The nanobody covered a patch on a carbonic anhydrase from Candidatus Ryanbacteria made of two helices and the loop leading out of the second. The first helix offered a mostly nonpolar face, with glycine and alanines set among leucines. The second helix and its loop were more polar, presenting an asparagine and a glutamate. All the structures and effects on binding described here came from computation, and none was measured at the bench.

Target sequence: MNPDASLIKFNKAEFLSGKQIIALETAKDHYHADAAVVWCFDDRFSSALSVFLETKQIKRKDLVCIAGGLKTLASPDNENDRTFVLGQILASIALHHTPTVYLMVHSDCGKYGGLQTFGNDENAELRHYQLEAKRAVDFLTANLEASIKIEPVFVDFTGVWKI

Starting nanobody: QVQLAESGGGLVQAGGSLRLSCAASGRTDSIYAMGWFRQAPGKERDFVAGIRLGTGSTYYADSVKGRFTITRDNYKNTLYLQMDSLKPEDTAVYYCKGLSFDIRTIRVELVWGQGTLVTVSS

Folding the sequences together gives this model.
Amino acid sequence: MNPDASLIKFNKAEFLSGKQIIALETAKDHYHADAAVVWCFDDRFSSALSVFLETKQIKRKDLVCIAGGLKTLASPDNENDRTFVLGQILASIALHHTPTVYLMVHSDCGKYGGLQTFGNDENAELRHYQLEAKRAVDFLTANLEASIKIEPVFVDFTGVWKI
Amino acid sequence: QVQLAESGGGLVQAGGSLRLSCAASGRTDSIYAMGWFRQAPGKERDFVAGIRLGTGSTYYADSVKGRFTITRDNYKNTLYLQMDSLKPEDTAVYYCKGLSFDIRTIRVELVWGQGTLVTVSS
């Protein structure tokens, strides 16, 4: 008879009253990130993200996936949103020794009001995104170590472009 | 939490020199980076120079490279901007900026000073 039941260790199956719904082994090792990636959550471009990471040979990333992608660093609705995203990037650098930050903006982005807001003029939308990318890069350049590479990209329905 | 105070602005003739100071007070142990910005009349606030407090790495806008030098005195918690070979286009209000970053909470704060006027006469 064990008189001190308070010393019994947890059993997850017993304590959680349920079954493990997915068995998956995950390595416990910490990592160095190849990049921090600021991407839009628009699911039309989630495959483009996967292809981009593979093409750039990015094996480990720290992903900041938010509405509008780089918009929050360029022209946020609220300055607290800008500093929140900056904090994520700084944490990636401090914790994972991240050398590169990728910044994404995409065609027909709802956070910018969609292509309709540009009069359905793709050239007008792209010119605006060139300015936005510059604003985001300038902001990070002023706030990150000079050794950190900052690369903005534009994603449309045909692929990923330098911007 | 962090307060910044600029000083050292004034009137100087073209080709002259001036040194700006930015004294930091409050929770100065959280300061990750400091820098200088300037705003000329009718223009946006532009980056001038910055320094990372941990590594001491410095960086400059192209328009001031070789003429301006940013330094820091750790004992006084004071940032300096040495401005040499001044030109009339350097006329602006100069602002000190601090970036504080706390890794434990992942909080970033950007702090600005009140500004100090620099006028470069021809």
């Amino acid at each position: 008879m064990n008189p001190d039941a308070s010393l019994i260790k947890f059993n997850k199956a017993e304590f959680l009253s349920g079954k493990q719904i997915i068995a998956l082994e995950t390595a416990k090792d910490h990592y160095h990130a190849d990049a921090a990636v600021v991407w839009c959550f628009d699911d039309r471009f989630s495959s483009a993200l996967s292809v981009f990471l593979e093409t750039k040979q990015i094996k480990r990333k720290d992903l900041v996936c938010i509405a509008g992608g780089l918009k929050t660093l360029a022209s946020p609705d609220n300055e607290n949103d800008r500093t929140f995203v900056l904090g994520q990037i700084l944490a990636s650098i401090a914790l994972h020794h991240t050398p590169t930050v990728y910044l994404m903006v995409h065609s027909d982005c709802g956070k910018y009001g969609g292509l309709q807001t540009f009069g359905n003029d793709e050239n007008a939308e792209l010119r605006h995104y060139q300015l936005e990318a510059k604003r985001a890069v300038d902001f990070l350049t002023a706030n990150l170590e000079a050794s950190i590479k900052i690369e903005p990209v534009f994603v449309d329905f045909t692929g990923v472009w330098k911007i | 939490q962090v307060q910044l105070a600029e000083s050292g602005g004034g009137l100087v003739q073209a080709g002259g020199s001036l040194r700006l100071s930015c004294a930091a007070s409050g929770r100065t142990d959280s300061i990750y980076a400091m820098g200088w910005f300037r705003q000329a009349p009718g223009k946006e606030r532009d980056f001038v120079a910055g320094i990372r407090l941990g590594t001491g790495s410095t960086y400059y806008a192209d328009s001031v490279k070789g003429r301006f030098t940013i330094t820091r005195d750790n004992y006084k918690n004071t940032l300096y901007l040495q401005m040499d070979s001044l030109k009339p286009e350097d006329t602006a209000v100069y602002y000190c900026k601090g970036l504080s970053f706390d890794i434990r909470t992942i909080r970033v704060e950007l702090v600005w000073g009140q500004g100090t006027l620099v006028t470069v006469s021809s």

Residues were numbered sequentially along each chain, without an antibody numbering scheme. In the starting model, the binder's CDR3 lay along the target's first helix through F101, I103, I106, V108 and L110, while its K97 and L99 met the target's N143. CDR1 contributed Y32, and CDR2 reached the target's loop with R52 and T55. This design was the initial baseline, and each mutant was compared with the best design up to that point.

The first mutant combined S to R at position 57, F to L at position 101 and V to W at position 108, and the modelled interaction got much weaker. In the baseline, the binder's S57 had only grazed the target's E145, F101 had rested on the target's L90 and A91, and V108 had sat against its T83 and L86. The mutant could not be placed reliably, so its contacts were unknown. Tryptophan may have been too bulky for a valine's place on the helix, and leucine offered less surface than the ring it replaced.

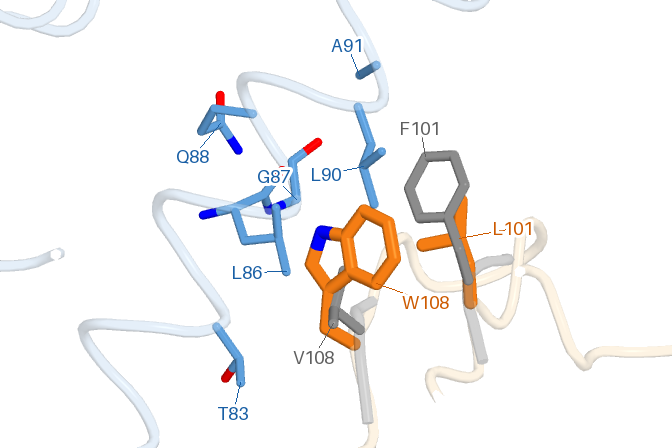
V108W and F101L near the target's T83, L86, L90 and A91, with the mutant laid onto the earlier design's pose, old side chains in gray, new ones in orange and target residues in blue. The close-ups each come from a single predicted structure, whose polar contacts are dashed; the text follows the consensus of the predictions, so the two can differ.

Changing L to T at position 99 and I to L at position 106 was predicted to be damaging. The binder's L99 had leaned on the target's N143, and I106 had covered the target's G87 and A91. No dependable pose emerged. Threonine would shorten the reach toward N143, while leucine moves the branch point of isoleucine outward, which might matter against a surface as shallow as glycine and alanine.

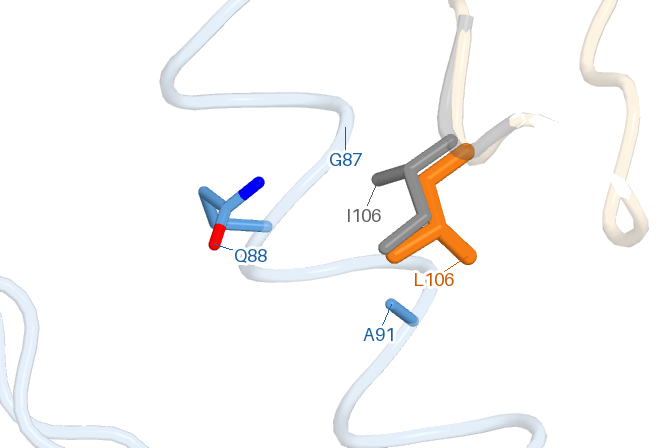
I106L beside the target's G87, Q88 and A91.

With K to S at position 97 and L to W at position 99, the design was far inferior by the score. Both binder positions had addressed the target's N143, the lysine through a hydrogen bond and the leucine through packing. The new arrangement was uncertain, but serine was probably too short to keep that bond, and a large indole may have crowded the same spot.

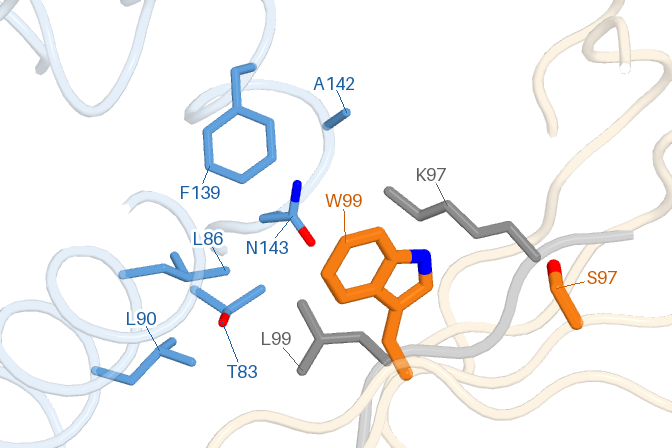
L99W and K97S with the target's L86, L90, F139 and N143.

I to V at position 106, paired with L to G at position 110, was expected to hurt badly. The binder's I106 had lain over the target's G87 and A91, and L110 had spanned the two helices by touching the target's T83 and F139. The model did not settle on a binding mode. Valine trimmed only one carbon, whereas glycine removed a whole side chain and could loosen the backbone, making position 110 the likelier culprit.

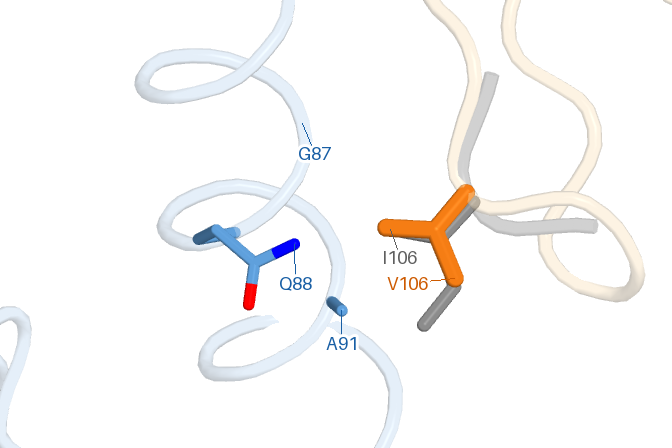
I106V next to the target's G87, Q88 and A91.

The combination of R to N at position 52, K to Y at position 97 and V to Y at position 108 was computed to be unfavorable. The binder's R52 had lain along the target's N143, L144 and E145, hydrogen bonding to the backbone of the first two. K97 had bonded to the target's N143, and V108 had touched its T83 and L86. With no trustworthy pose, I could only infer a cost from losing two long, positively charged donors and putting a ring where a compact side chain had been.

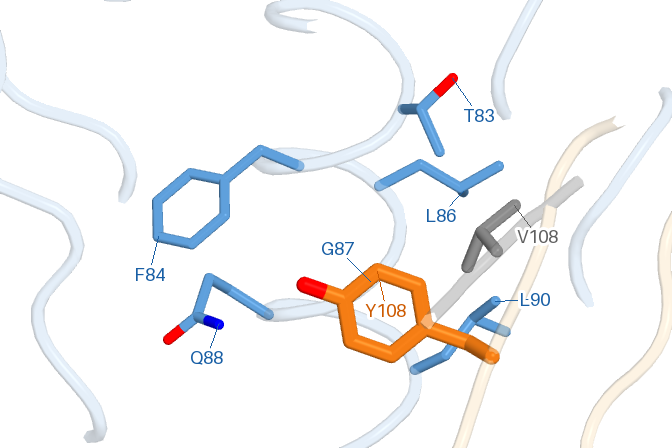
V108Y among the target's T83, L86, G87 and L90.

The modelled interaction weakened with R to Y at position 52 and F to L at position 101. The binder gave up the arginine that had bonded to the target's backbone at N143 and L144, along with the ring that had covered the target's L90 and A91. Where this mutant would sit was unclear. Tyrosine could not offer arginine's several donors or its charge, and leucine may have covered the helix less fully.

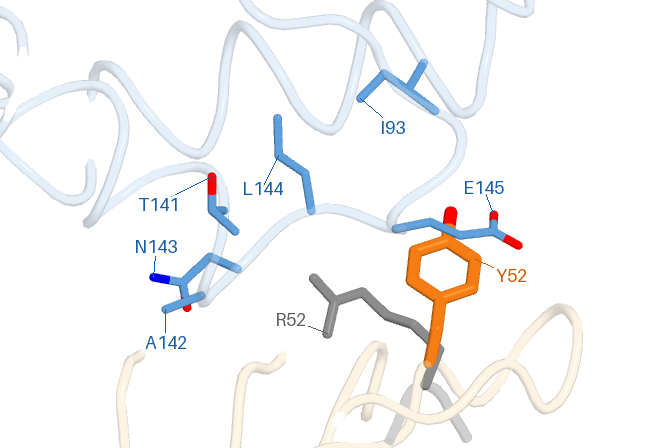
R52Y near the target's N143, L144 and E145.

Y to H at position 32 together with F to Y at position 101 was predicted to be severely damaging. Both original binder rings had touched the target's L90, with F101 also reaching its A91. The prediction gave no reliable complex. Each mutation added polarity around an exposed leucine, and burying an imidazole or a hydroxyl without a partner could have been costly.

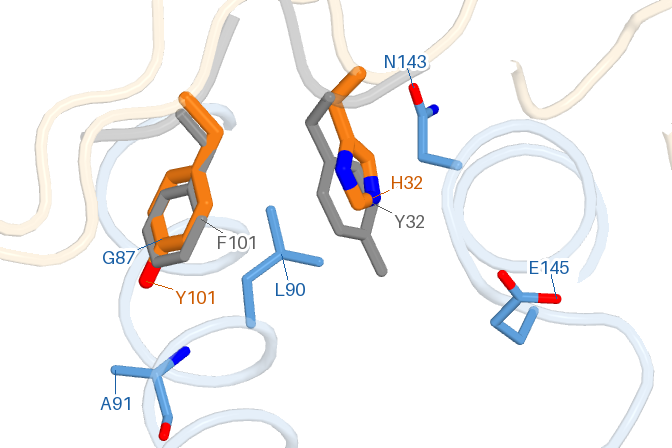
F101Y and Y32H with the target's G87, L90 and A91.

A mutant carrying R to K at position 52 and L to R at position 99 came out far inferior by the score. The binder's R52 had followed the target's N143 to E145, and L99 had rested against N143. The new contacts could not be established. Lysine kept the charge but lacked the flat guanidinium group that can donate to several acceptors, and arginine at 99 may have put an unwelcome charge close to the binder's K97.

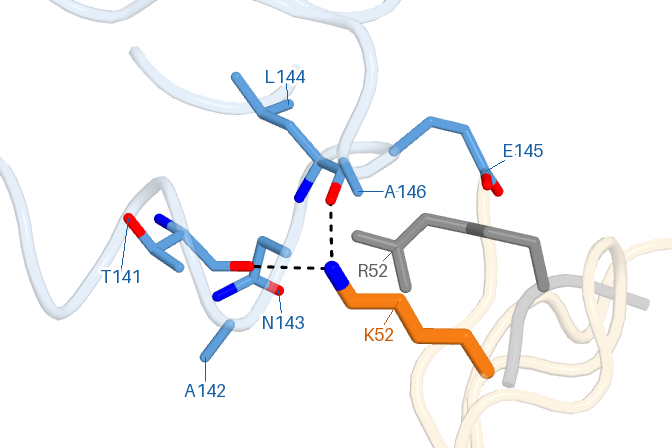
R52K alongside the target's N143, L144 and E145.

With A to S at position 33, K to R at position 97 and L to F at position 110, the modelled interaction got much stronger. Binder position 33 made no lasting target contact before or after, and R97 kept the hydrogen bond to the target's N143. F110 retained the leucine's contacts with the target's T83 and F139 and added L86 and N143, suggesting that the ring filled the space between the helices more completely. The binder's framework residues F37 and F47 also came to rest on the target's A142, while its R52 stopped packing against N143. Position 110 offered the most visible explanation, although no mutation was tested alone. All three were carried into the new baseline.

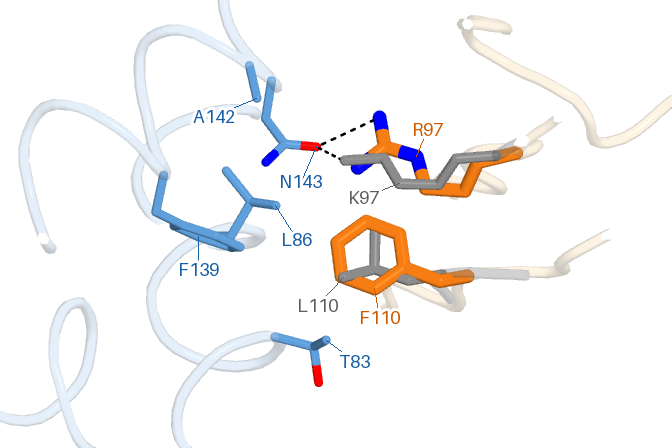
L110F and K97R with the target's T83, L86, F139, A142 and N143.

R to H at position 52 and R to D at position 97 were computed to be strongly unfavorable together. In the new baseline, the binder's R52 formed a salt bridge with the target's E145, and R97 donated its hydrogen bond to the target's N143. The mutant had no convincing pose. Histidine, shorter and mostly neutral, was unlikely to keep the salt bridge, and aspartate reversed the charge at 97 while losing most of the reach.

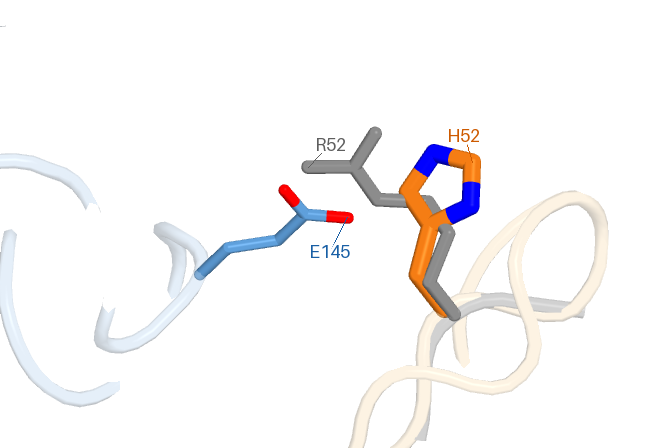
R52H near the target's E145, with the mutant laid onto the earlier design's pose.

G to K at position 54 with I to V at position 106 was predicted to be advantageous. Binder position 54 had no persistent target contact as either residue, and V106 touched the target's G87, Q88 and A91 just as the isoleucine had in this baseline. The contacts therefore did not explain the gain. Valine could evidently be accommodated here, which supported the suspicion that glycine at 110 had caused the earlier loss. Both mutations joined the baseline.

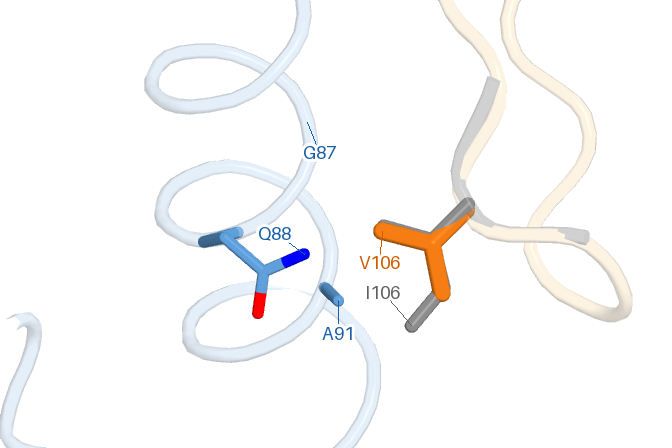
I106V against the target's G87, Q88 and A91.

Three mutations, S to G at position 57, F to M at position 101 and F to S at position 110, were expected to hurt greatly. The binder's S57 had scarcely reached the target's E145, but F101 had covered the target's G87, L90 and A91, and F110 had touched its T83, L86, F139 and N143. No pose could be trusted. Exchanging two broad rings for a flexible chain and a small polar group probably removed much of the nonpolar interface.

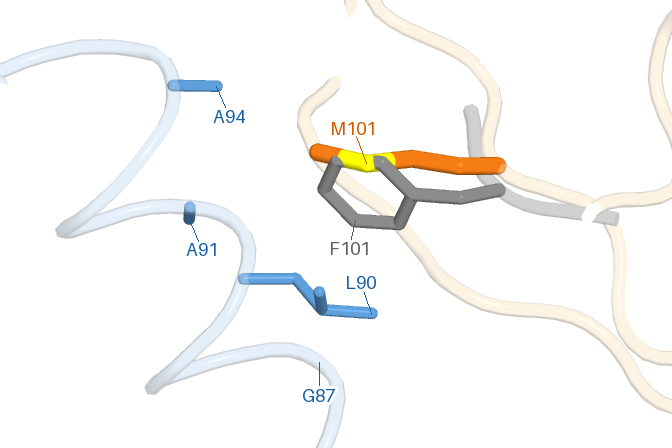
F101M over the target's G87, L90, A91 and A94.

The modelled interaction became far weaker with R to S at position 97 and F to Y at position 101. The binder's R97 had bonded to the target's N143, and F101 had lain on its G87, L90 and A91. This mutant's placement remained unresolved. Each substitution had appeared in an earlier poorly scoring mutant, consistent with a need for length at 97 and a purely nonpolar ring at 101, though neither was isolated.

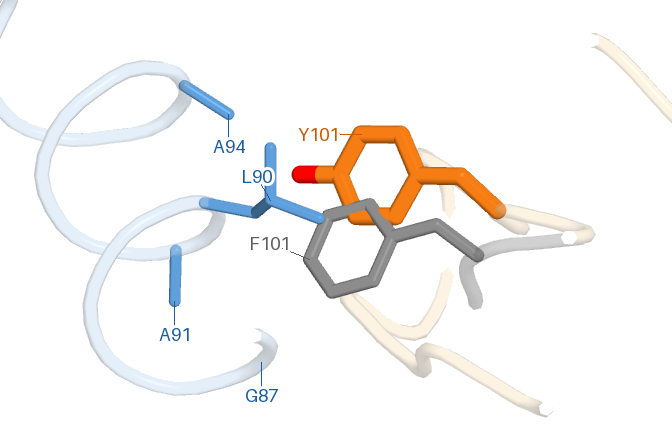
F101Y facing the target's G87, L90, A91 and A94.

S to N at position 57 plus L to Y at position 99 proved inferior by the score. Here the contacts could be read. Where serine had just brushed the target's E145, the binder's N57 packed against it and formed a hydrogen bond. Y99 kept the contact with the target's N143, bonded to its backbone and also reached the target's L90. These added contacts did not account for the decline. Perhaps the new bonds failed to repay the cost of stripping water from polar groups. The baseline stayed unchanged.

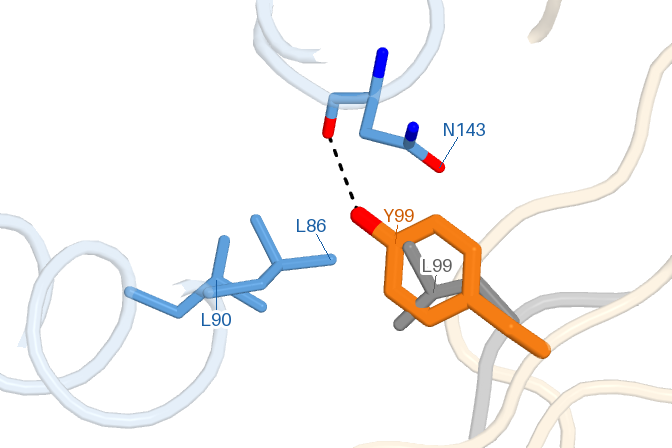
L99Y with the target's L86, L90 and N143.

S to L at position 100 and I to L at position 103 were expected to help. Binder position 100 stayed without a regular target contact. In this baseline, I103 had touched only the target's L95, whereas L103 reached its A91, A94 and L95. Leucine's more distant branch may have spread better over the two alanines, although an indirect effect of L100 on the shape of CDR3 remained possible. Both mutations were kept, giving the best design of the run.

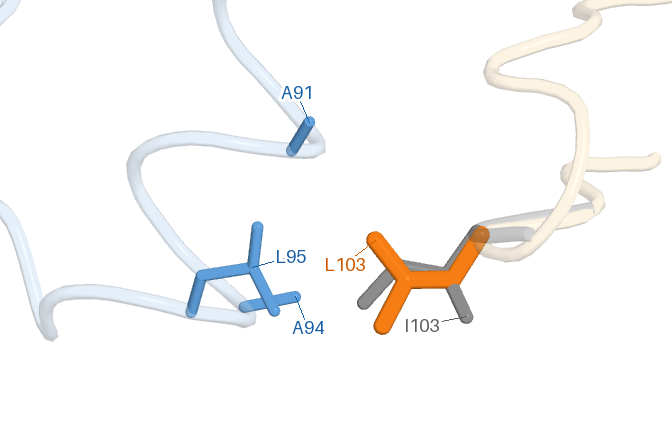
I103L beside the target's A91, A94 and L95.

Final nanobody: QVQLAESGGGLVQAGGSLRLSCAASGRTDSIYSMGWFRQAPGKERDFVAGIRLKTGSTYYADSVKGRFTITRDNYKNTLYLQMDSLKPEDTAVYYCRGLLFDLRTVRVEFVWGQGTLVTVSS

This design was far superior to the start by the score, and its interface was predicted with confidence. It carried serine at 33, lysine at 54, arginine at 97, leucines at 100 and 103, valine at 106 and phenylalanine at 110.

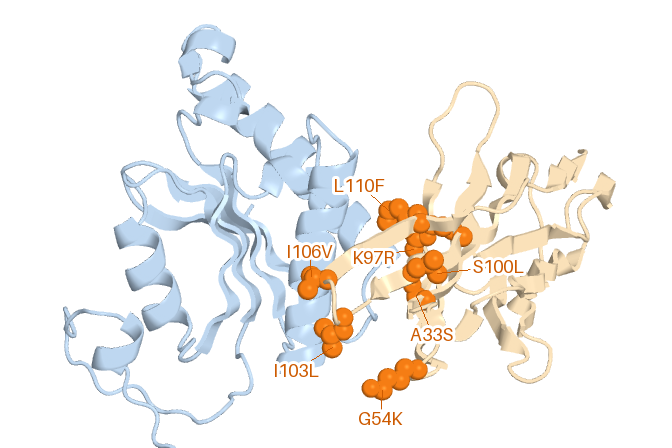
The whole final complex, with the target in pale blue, the binder in pale orange and the side chains that differ from the start as orange spheres.

Taken together, the predictions favored nonpolar coverage of the target's helix from T83 to L95. On the binder, that meant phenylalanine at 101, leucine at 103 and compact valines at 106 and 108, with Y32 beside the target's L90. They favored a large hydrophobic residue at binder position 110, with phenylalanine bridging both helices in the best design, and the binder's F37, F47 and Y59 covered the target's A142. At the polar end, they favored a long donor at binder position 97 and leucine at 99 for the target's N143, and arginine at 52 for its E145. Because mutations always came in groups, the warnings were inferences: the predictions argued against replacing the binder's R52, L99 or F101, shortening 97 or 110, putting a bulky ring at 108, and assuming that extra hydrogen bonds would improve a design.